# Fitting a nanobody to a bacterial HicB family protein

How does a binder grip a surface that mixes negative charge, neutral hydrogen-bonding groups and oily patches? This site on a bacterial HicB family protein poses that problem, with a helix rich in aspartate and glutamate lying beside strands that display tryptophan, valine, histidine and glutamine. Polar groups that give up water need new partners, while nonpolar ones need a close fit.

The target sequence is: MNLTAVYVQDGEWIVAWLAEMPRVHTQGKTIEEARENLRDALELTFATKREESERNLVGKTVLQRETLAVGV

The starting nanobody is: QVQLVESGGGLVQAGGSLRLACIASGRTSIIHAMAWFRQAPGKEREFVAAIYGKSGNTYYGESVKGRFTISRDNAKNTVYLQMNRLKPEDTAVYFCAALTPSGNFYRGNPPGAFWGQGTQVTVSS

Every structure and binding change here comes from computer prediction, with nothing measured in a lab. Residues are numbered sequentially along each chain, not by an antibody scheme. Each step makes two mutations in the running best, which at first is the starting nanobody.

## The binder's loops, between strand and helix

Would a variant with lysine 54 to serine and asparagine 104 to leucine bind less well than the running best? No, it is predicted to bind about as well, and it is not kept. In CDR2, Ser54 trades lysine's salt bridge with the target's Glu43 for a hydrogen bond to Asp40. In CDR3, Leu104 reaches beyond the target's His25 to Val15, Thr26 and Gln27. Gains and losses may cancel.

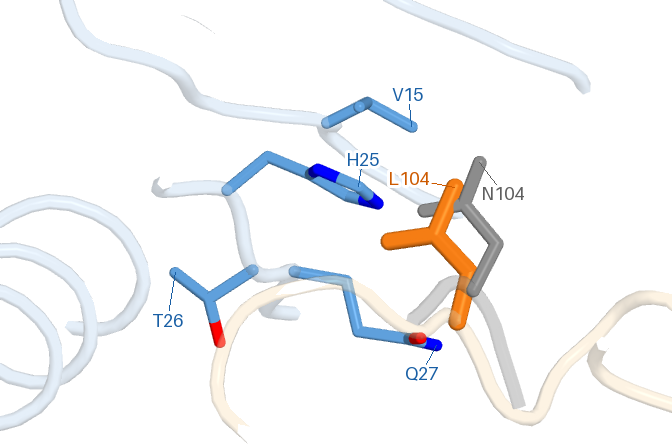
Asparagine 104 to leucine is shown near the target's Val15, His25, Thr26 and Gln27, with the old side chain gray, the new one orange and target residues blue. Here and below, any dashes link polar atoms that lie close in one sampled model; only those that persist from model to model count as bonds in the text.

Could tyrosine 52 to glycine and serine 55 to valine give a tighter hold? No, the predicted hold is far looser, with no reliable placement on the target. In the running best, Tyr52 hydrogen-bonds to the target's Thr26 and Gln27, and Ser55 to Asn37. Both mutations remove a hydroxyl from CDR2, and glycine also removes a ring, so either could be responsible.

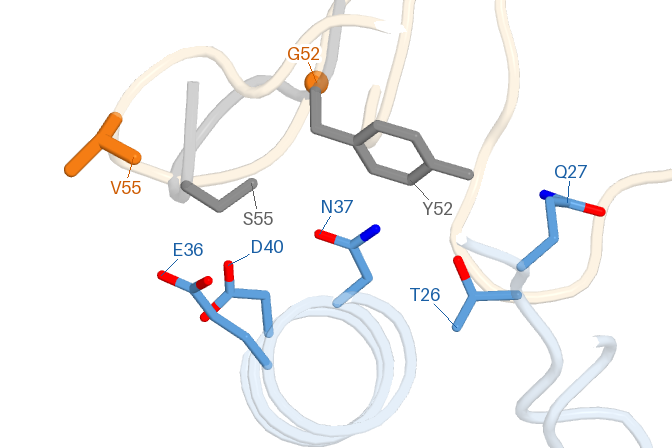
Serine 55 to valine and tyrosine 52 to glycine are laid onto the earlier design's pose, beside the target's Thr26, Gln27, Glu36, Asn37 and Asp40.

Is there any binding benefit from serine 29 to aspartate and serine 102 to threonine? Neither benefit nor harm is predicted, so the running best stands. Both serines only graze the target. Thr102 now rests against the target's Arg23, while Asp29 in CDR1 brings negative charge near Glu51, a repulsion that may matter little at the rim.

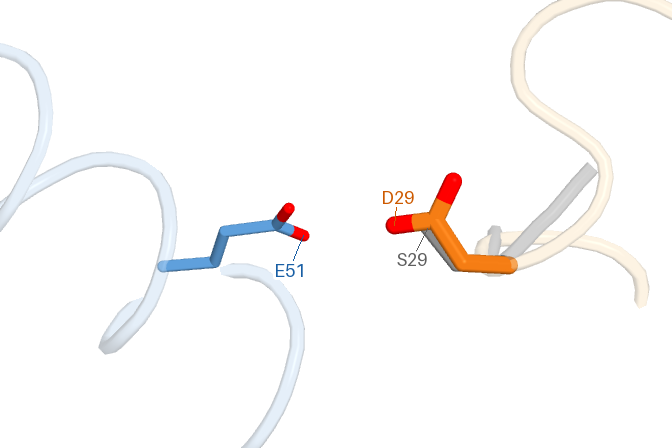
Serine 29 to aspartate is shown with the target's Glu51.

Do histidine 32 to isoleucine and tyrosine 106 to valine leave binding unchanged? No, predicted binding falls sharply, and no convincing complex forms. His32 in CDR1 normally hydrogen-bonds to the target's Thr26 and lies against Asn37, Asp40 and Ala41. Tyr106 in CDR3 covers the target's Trp13 and Val15 and hydrogen-bonds to Asp10. Neither branched replacement offers a ring or a polar side chain.

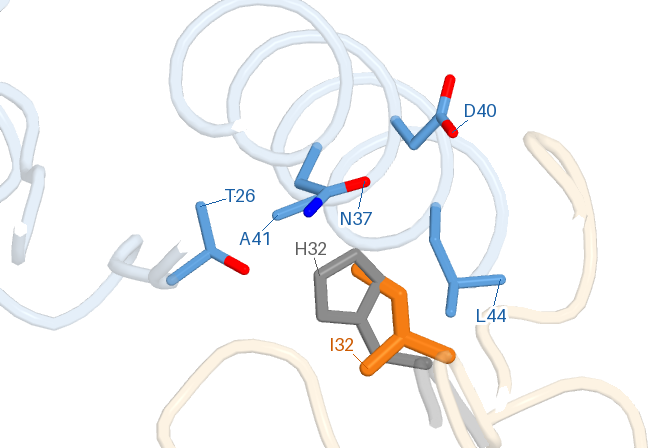
Histidine 32 to isoleucine is shown with the target's Thr26, Asn37, Asp40, Ala41 and Leu44.

## Binder position 59 and its surroundings

What do tyrosine 59 to arginine and glycine 103 to histidine do to recognition of the target? Predicted recognition suffers badly, leaving the binder's position uncertain. Tyr59 in CDR2 fits against the target's Trp13, Gly28 and Lys29 and hydrogen-bonds to Glu33 and Asn37. Arginine may fit poorly there, especially beside a lysine. Histidine adds bulk where the backbone of Gly103 bonds to the target's Gln27.

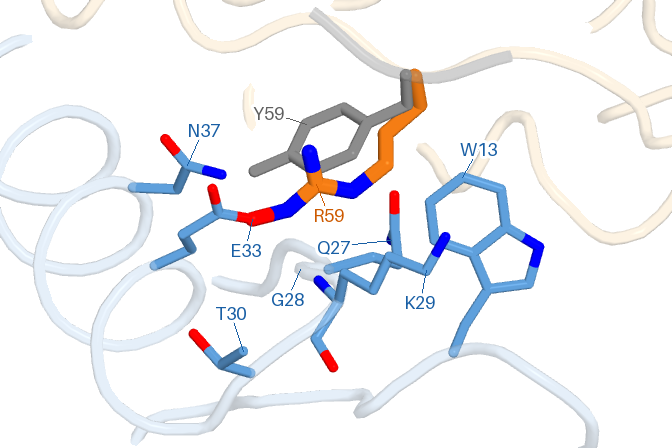
Tyrosine 59 to arginine is shown with the target's Trp13, Gln27, Gly28, Lys29, Thr30, Glu33 and Asn37.

How would arginine 27 to lysine and tyrosine 59 to tryptophan change engagement with the target? They weaken it in the prediction. Lys27 in CDR1 keeps a positive charge near the target's Arg55. Trp59 touches the same surface as tyrosine but loses the hydrogen bond to the target's Asn37, as do the binder's Ser55 and Asn57. The larger ring may disturb this polar network.

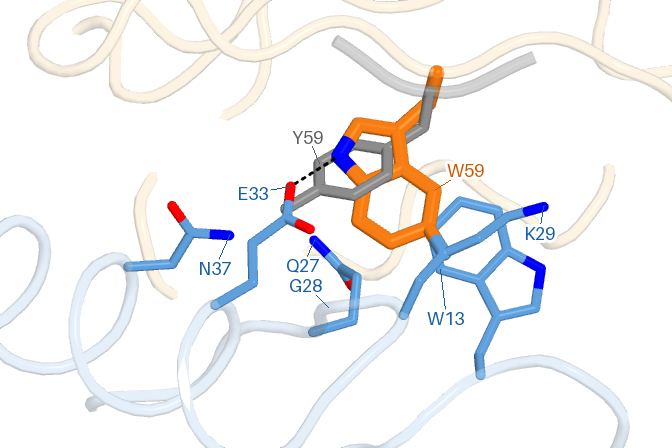
Tyrosine 59 to tryptophan is shown with the target's Trp13, Gln27, Gly28, Lys29, Glu33 and Asn37.

Would isoleucine 30 to histidine and tyrosine 59 to histidine make the binder bind less well? No, predicted binding is about the same, and the running best stays. His59 retains contact with the target's Trp13 and Lys29 and a hydrogen bond to Glu33, but not to Asn37. Unlike the loosely placed isoleucine, His30 settles against the target's Ala47 and Thr48 and hydrogen-bonds to Glu51, perhaps compensating.

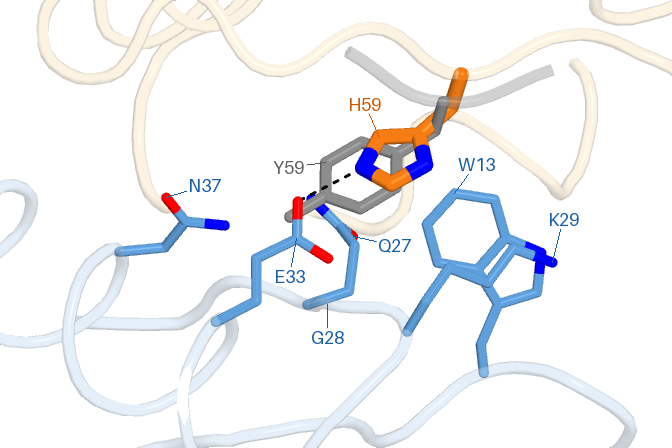
Tyrosine 59 to histidine is shown with the target's Trp13, Gln27, Gly28, Lys29, Glu33 and Asn37.

Could serine 29 to alanine and tyrosine 59 to arginine tighten the hold? No, it is predicted to be far looser, with no dependable binding arrangement. Ser29 hardly meets the target and has tolerated aspartate. Arginine at 59 has now appeared in two heavy losses, so trading the fitted ring for a flexible cation is the likelier cause.

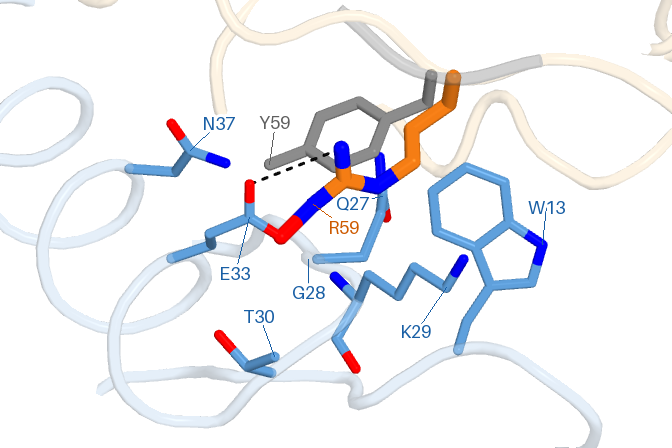
Tyrosine 59 to arginine is shown with the target's Trp13, Gln27, Gly28, Lys29, Thr30, Glu33 and Asn37.

Does any benefit come from histidine 32 to glutamine and tyrosine 59 to glutamine? None, as the pair is a predicted liability. Gln32 hydrogen-bonds to the target's Thr26, Asp40 and Asn37 backbone but lacks histidine's close fit against the helix. Gln59 touches the target's Trp13 and Glu33 without tyrosine's hydrogen bonds. Polarity alone seems a poor substitute for these rings.

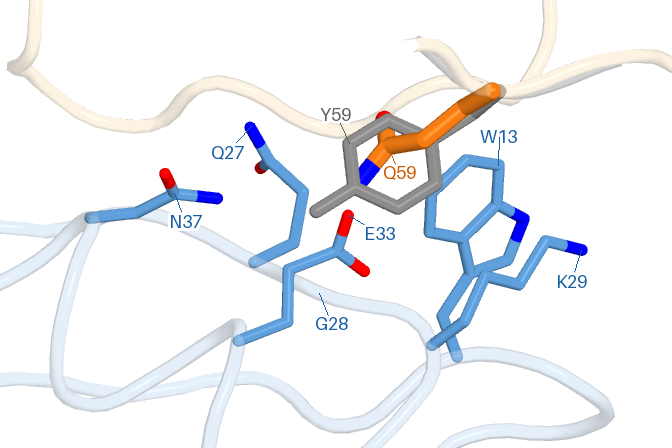
Tyrosine 59 to glutamine is shown with the target's Trp13, Gln27, Gly28, Lys29, Glu33 and Asn37.

## CDR3 and the target's strands

Do serine 102 to asparagine and phenylalanine 105 to isoleucine leave binding unchanged? No, predicted binding goes up, and this variant becomes the running best. Asn102 only brushes the target's Arg23 and His25, as serine did, and Ile105 meets Trp13 and Gln27, as phenylalanine did. The binder's Lys54 gains a backbone hydrogen bond to the target's Asp40, but the contacts do not clearly explain the gain.

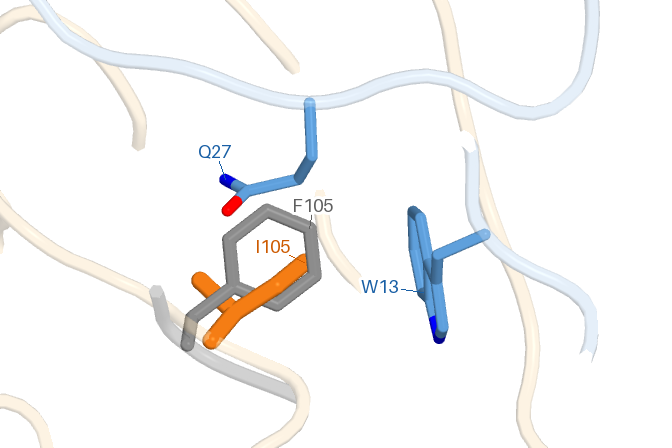
Phenylalanine 105 to isoleucine is shown with the target's Trp13 and Gln27.

What is the effect of tyrosine 59 to tryptophan and arginine 107 to aspartate on recognition? It is predicted to suffer greatly, with no trustworthy complex. Arg107 forms a salt bridge with the target's Asp10, and aspartate would turn that attraction into repulsion. Trp59 was already part of a milder loss, so both may contribute.

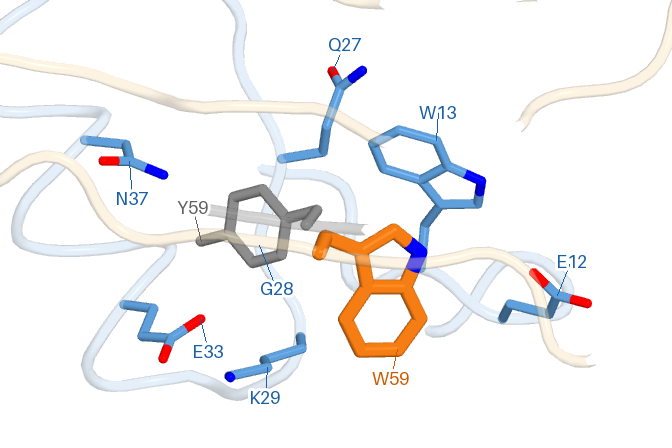
Tyrosine 59 to tryptophan is shown with the target's Glu12, Trp13, Gln27, Gly28, Lys29, Glu33 and Asn37.

How would tyrosine 59 to phenylalanine and tyrosine 106 to tryptophan alter engagement? They greatly weaken predicted engagement. Phe59 still lies against the target's Trp13, Gly28 and Lys29 but has no hydroxyl for Glu33 and Asn37. Trp106 makes no lasting contact, abandoning the target's Asp10, Trp13 and Val15. Being aromatic is evidently not enough at one or both positions.

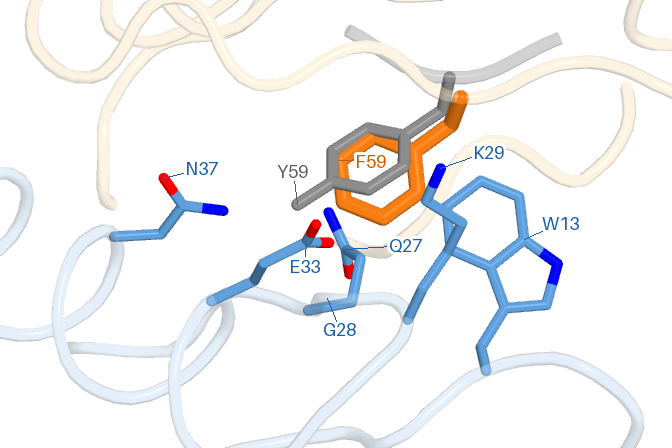
Tyrosine 59 to phenylalanine is shown with the target's Trp13, Gln27, Gly28, Lys29, Glu33 and Asn37.

Would a variant with serine 55 to tyrosine and tyrosine 106 to lysine bind less well? No, about as well by prediction, and it is not carried forward. Tyr55 leans on the target's Glu36 instead of hydrogen-bonding to Asn37. Lys106 gives up the target's Trp13 and Val15 but forms a salt bridge with Asp10, suggesting that a partner for this acid matters more than a ring.

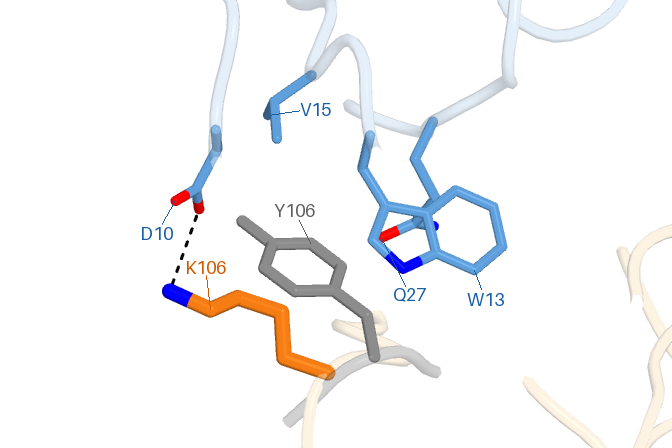
Tyrosine 106 to lysine is shown with the target's Asp10, Trp13, Val15 and Gln27.

Could proline 101 to leucine and glycine 103 to glutamine give a tighter hold? No, the modelled hold is looser. Leu101 keeps contact with the target's Ala41 but loses Leu44 and the backbone hydrogen bond to His25. Gln103 makes backbone hydrogen bonds to the target's His25 and Gln27, yet these do not offset the loss. Replacing rigid proline and compact glycine may reshape the loop.

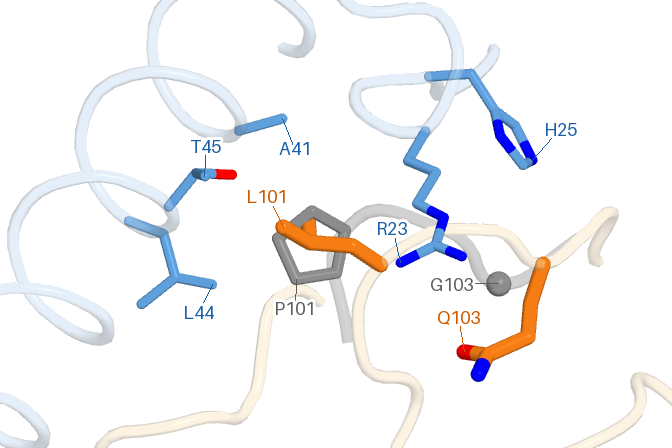
Proline 101 to leucine and glycine 103 to glutamine are shown with the target's Arg23, His25, Ala41, Leu44 and Thr45.

## CDR2 and the target's acidic helix

Is there any benefit from histidine 32 to glycine and tyrosine 52 to arginine? None: they are a severe predicted liability, and the binder finds no clear seat. Both original rings lie against the target's Asn37 and hydrogen-bond to the adjacent strand. Glycine would leave a gap, and arginine's charge, though plausible near an acidic helix, apparently cannot make up for the lost fit.

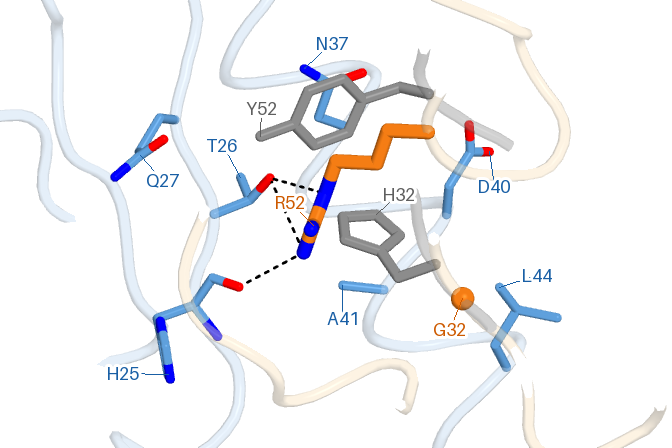
Tyrosine 52 to arginine and histidine 32 to glycine are shown with the target's His25, Thr26, Gln27, Asn37, Asp40, Ala41 and Leu44.

Do tyrosine 52 to proline and tyrosine 106 to phenylalanine leave binding unchanged? No, computed binding drops steeply, and the complex cannot be placed with confidence. Proline cannot supply the hydrogen bond from Tyr52 to the target's Gln27 and may bend CDR2. Phe106 keeps a ring but lacks the hydroxyl that serves the target's Asp10.

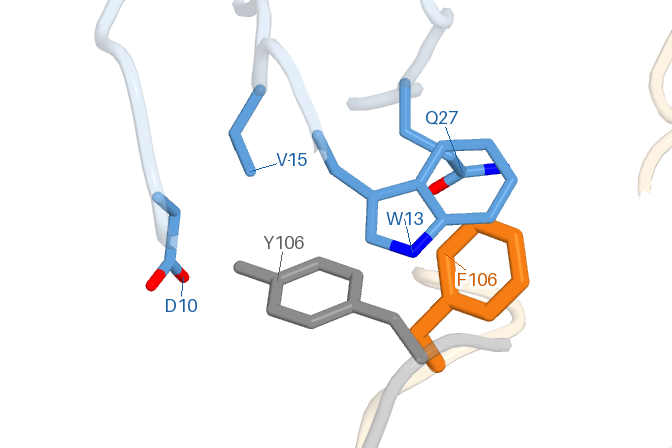
Tyrosine 106 to phenylalanine is shown with the target's Asp10, Trp13, Val15 and Gln27.

How do glycine 53 to serine and asparagine 57 to histidine affect recognition? Predicted recognition improves, making this the running best. His57 keeps asparagine's contact with the target's Glu33 and hydrogen bond to Glu36, though not the one to Asn37. Ser53 has no persistent target contact, where glycine skimmed Asp40. Histidine may suit the two acids, or serine may steady the loop, but the contacts leave this open.

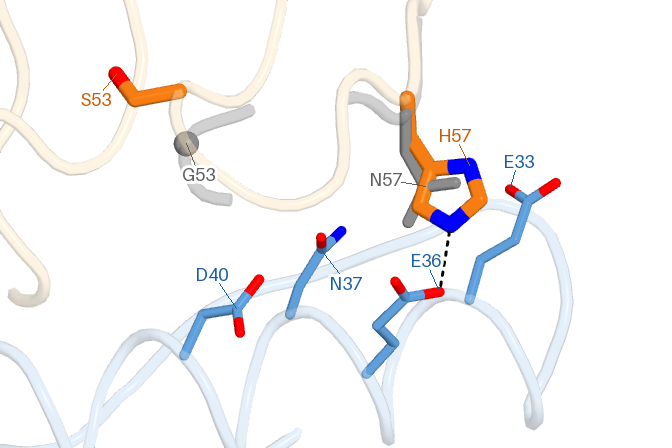
Asparagine 57 to histidine and glycine 53 to serine are shown with the target's Glu33, Glu36, Asn37 and Asp40.

How would tyrosine 52 to histidine and glycine 103 to arginine change engagement? They are predicted to weaken it greatly. The shorter His52 hydrogen-bonds to the target's Asn37 instead of Gln27. Arg103 presses against the target's His25, while the binder's Tyr106 loses its close fit with Asp10 and Val15. Lost reach and added bulk may both play a part.

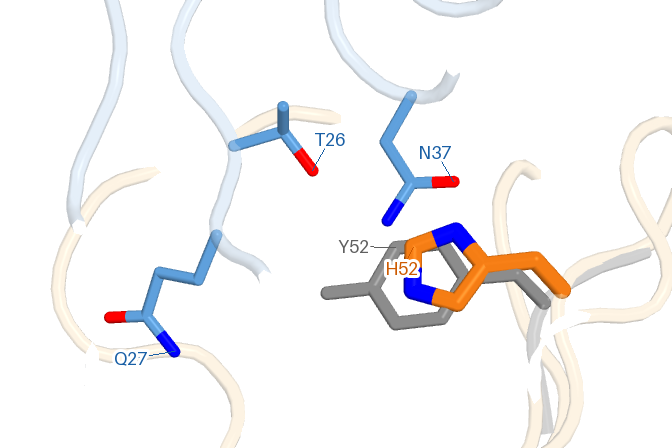
Tyrosine 52 to histidine is shown with the target's Thr26, Gln27 and Asn37.

Would lysine 54 to serine and glycine 103 to serine make the binder bind less well? Yes, predicted binding is weaker. Ser54 still touches the target's Asp40 but loses the Glu43 salt bridge. Ser103 only skims the target's His25, yet the binder's Tyr106 and Arg107 both lose their polar bonds to Asp10. Since Ser54 was tolerated earlier in a different pairing, a shift in CDR3 is the likelier explanation.

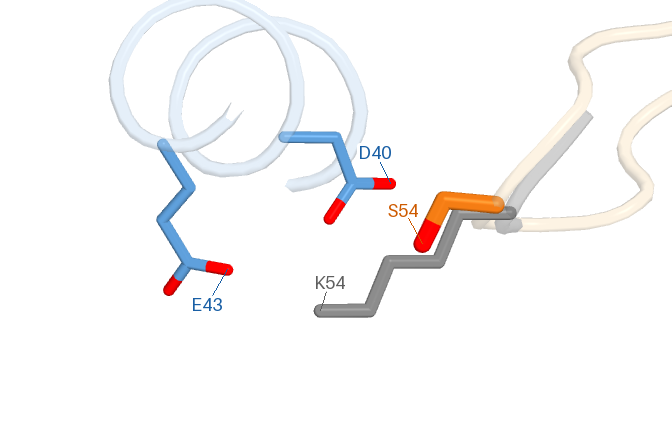
Lysine 54 to serine is shown with the target's Asp40 and Glu43.

## What this target wants from a binder

The overall best design carries glycine 53 to serine, asparagine 57 to histidine, serine 102 to asparagine and phenylalanine 105 to isoleucine. It is predicted to bind far better than the start, with moderate confidence in the modelled interface.

Its sequence is: QVQLVESGGGLVQAGGSLRLACIASGRTSIIHAMAWFRQAPGKEREFVAAIYSKSGHTYYGESVKGRFTISRDNAKNTVYLQMNRLKPEDTAVYFCAALTPNGNIYRGNPPGAFWGQGTQVTVSS

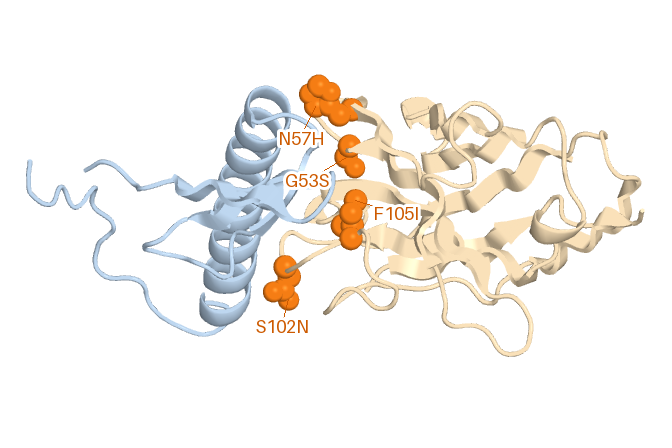
The whole final complex is shown with the target pale blue, the binder pale orange and the side chains that differ from the start as orange spheres.

The predictions favor rings that both fit closely and hydrogen-bond where the target's helix meets its strands: binder His32 toward Thr26, Tyr52 toward Gln27, and Tyr59 toward Glu33 and Asn37. At 59, only histidine substitutes without a net loss, and it may have help from His30.

In CDR3, they favor partners for the target's Asp10, with tyrosine or possibly lysine at 106 and arginine at 107, along with proline at 101 and glycine at 103. Ser53 with His57, and Asn102 with Ile105, are favored as pairs. Binder positions 29, 30, 54, 55 and 104 look more adaptable.

The predictions discourage replacing His32 or Tyr52, putting arginine or tryptophan at 59, adding a side chain at 103, and facing the target's Asp10 with an acid or without a hydrogen-bond donor at 106. Because every step changes two residues, these single-position preferences remain inferences.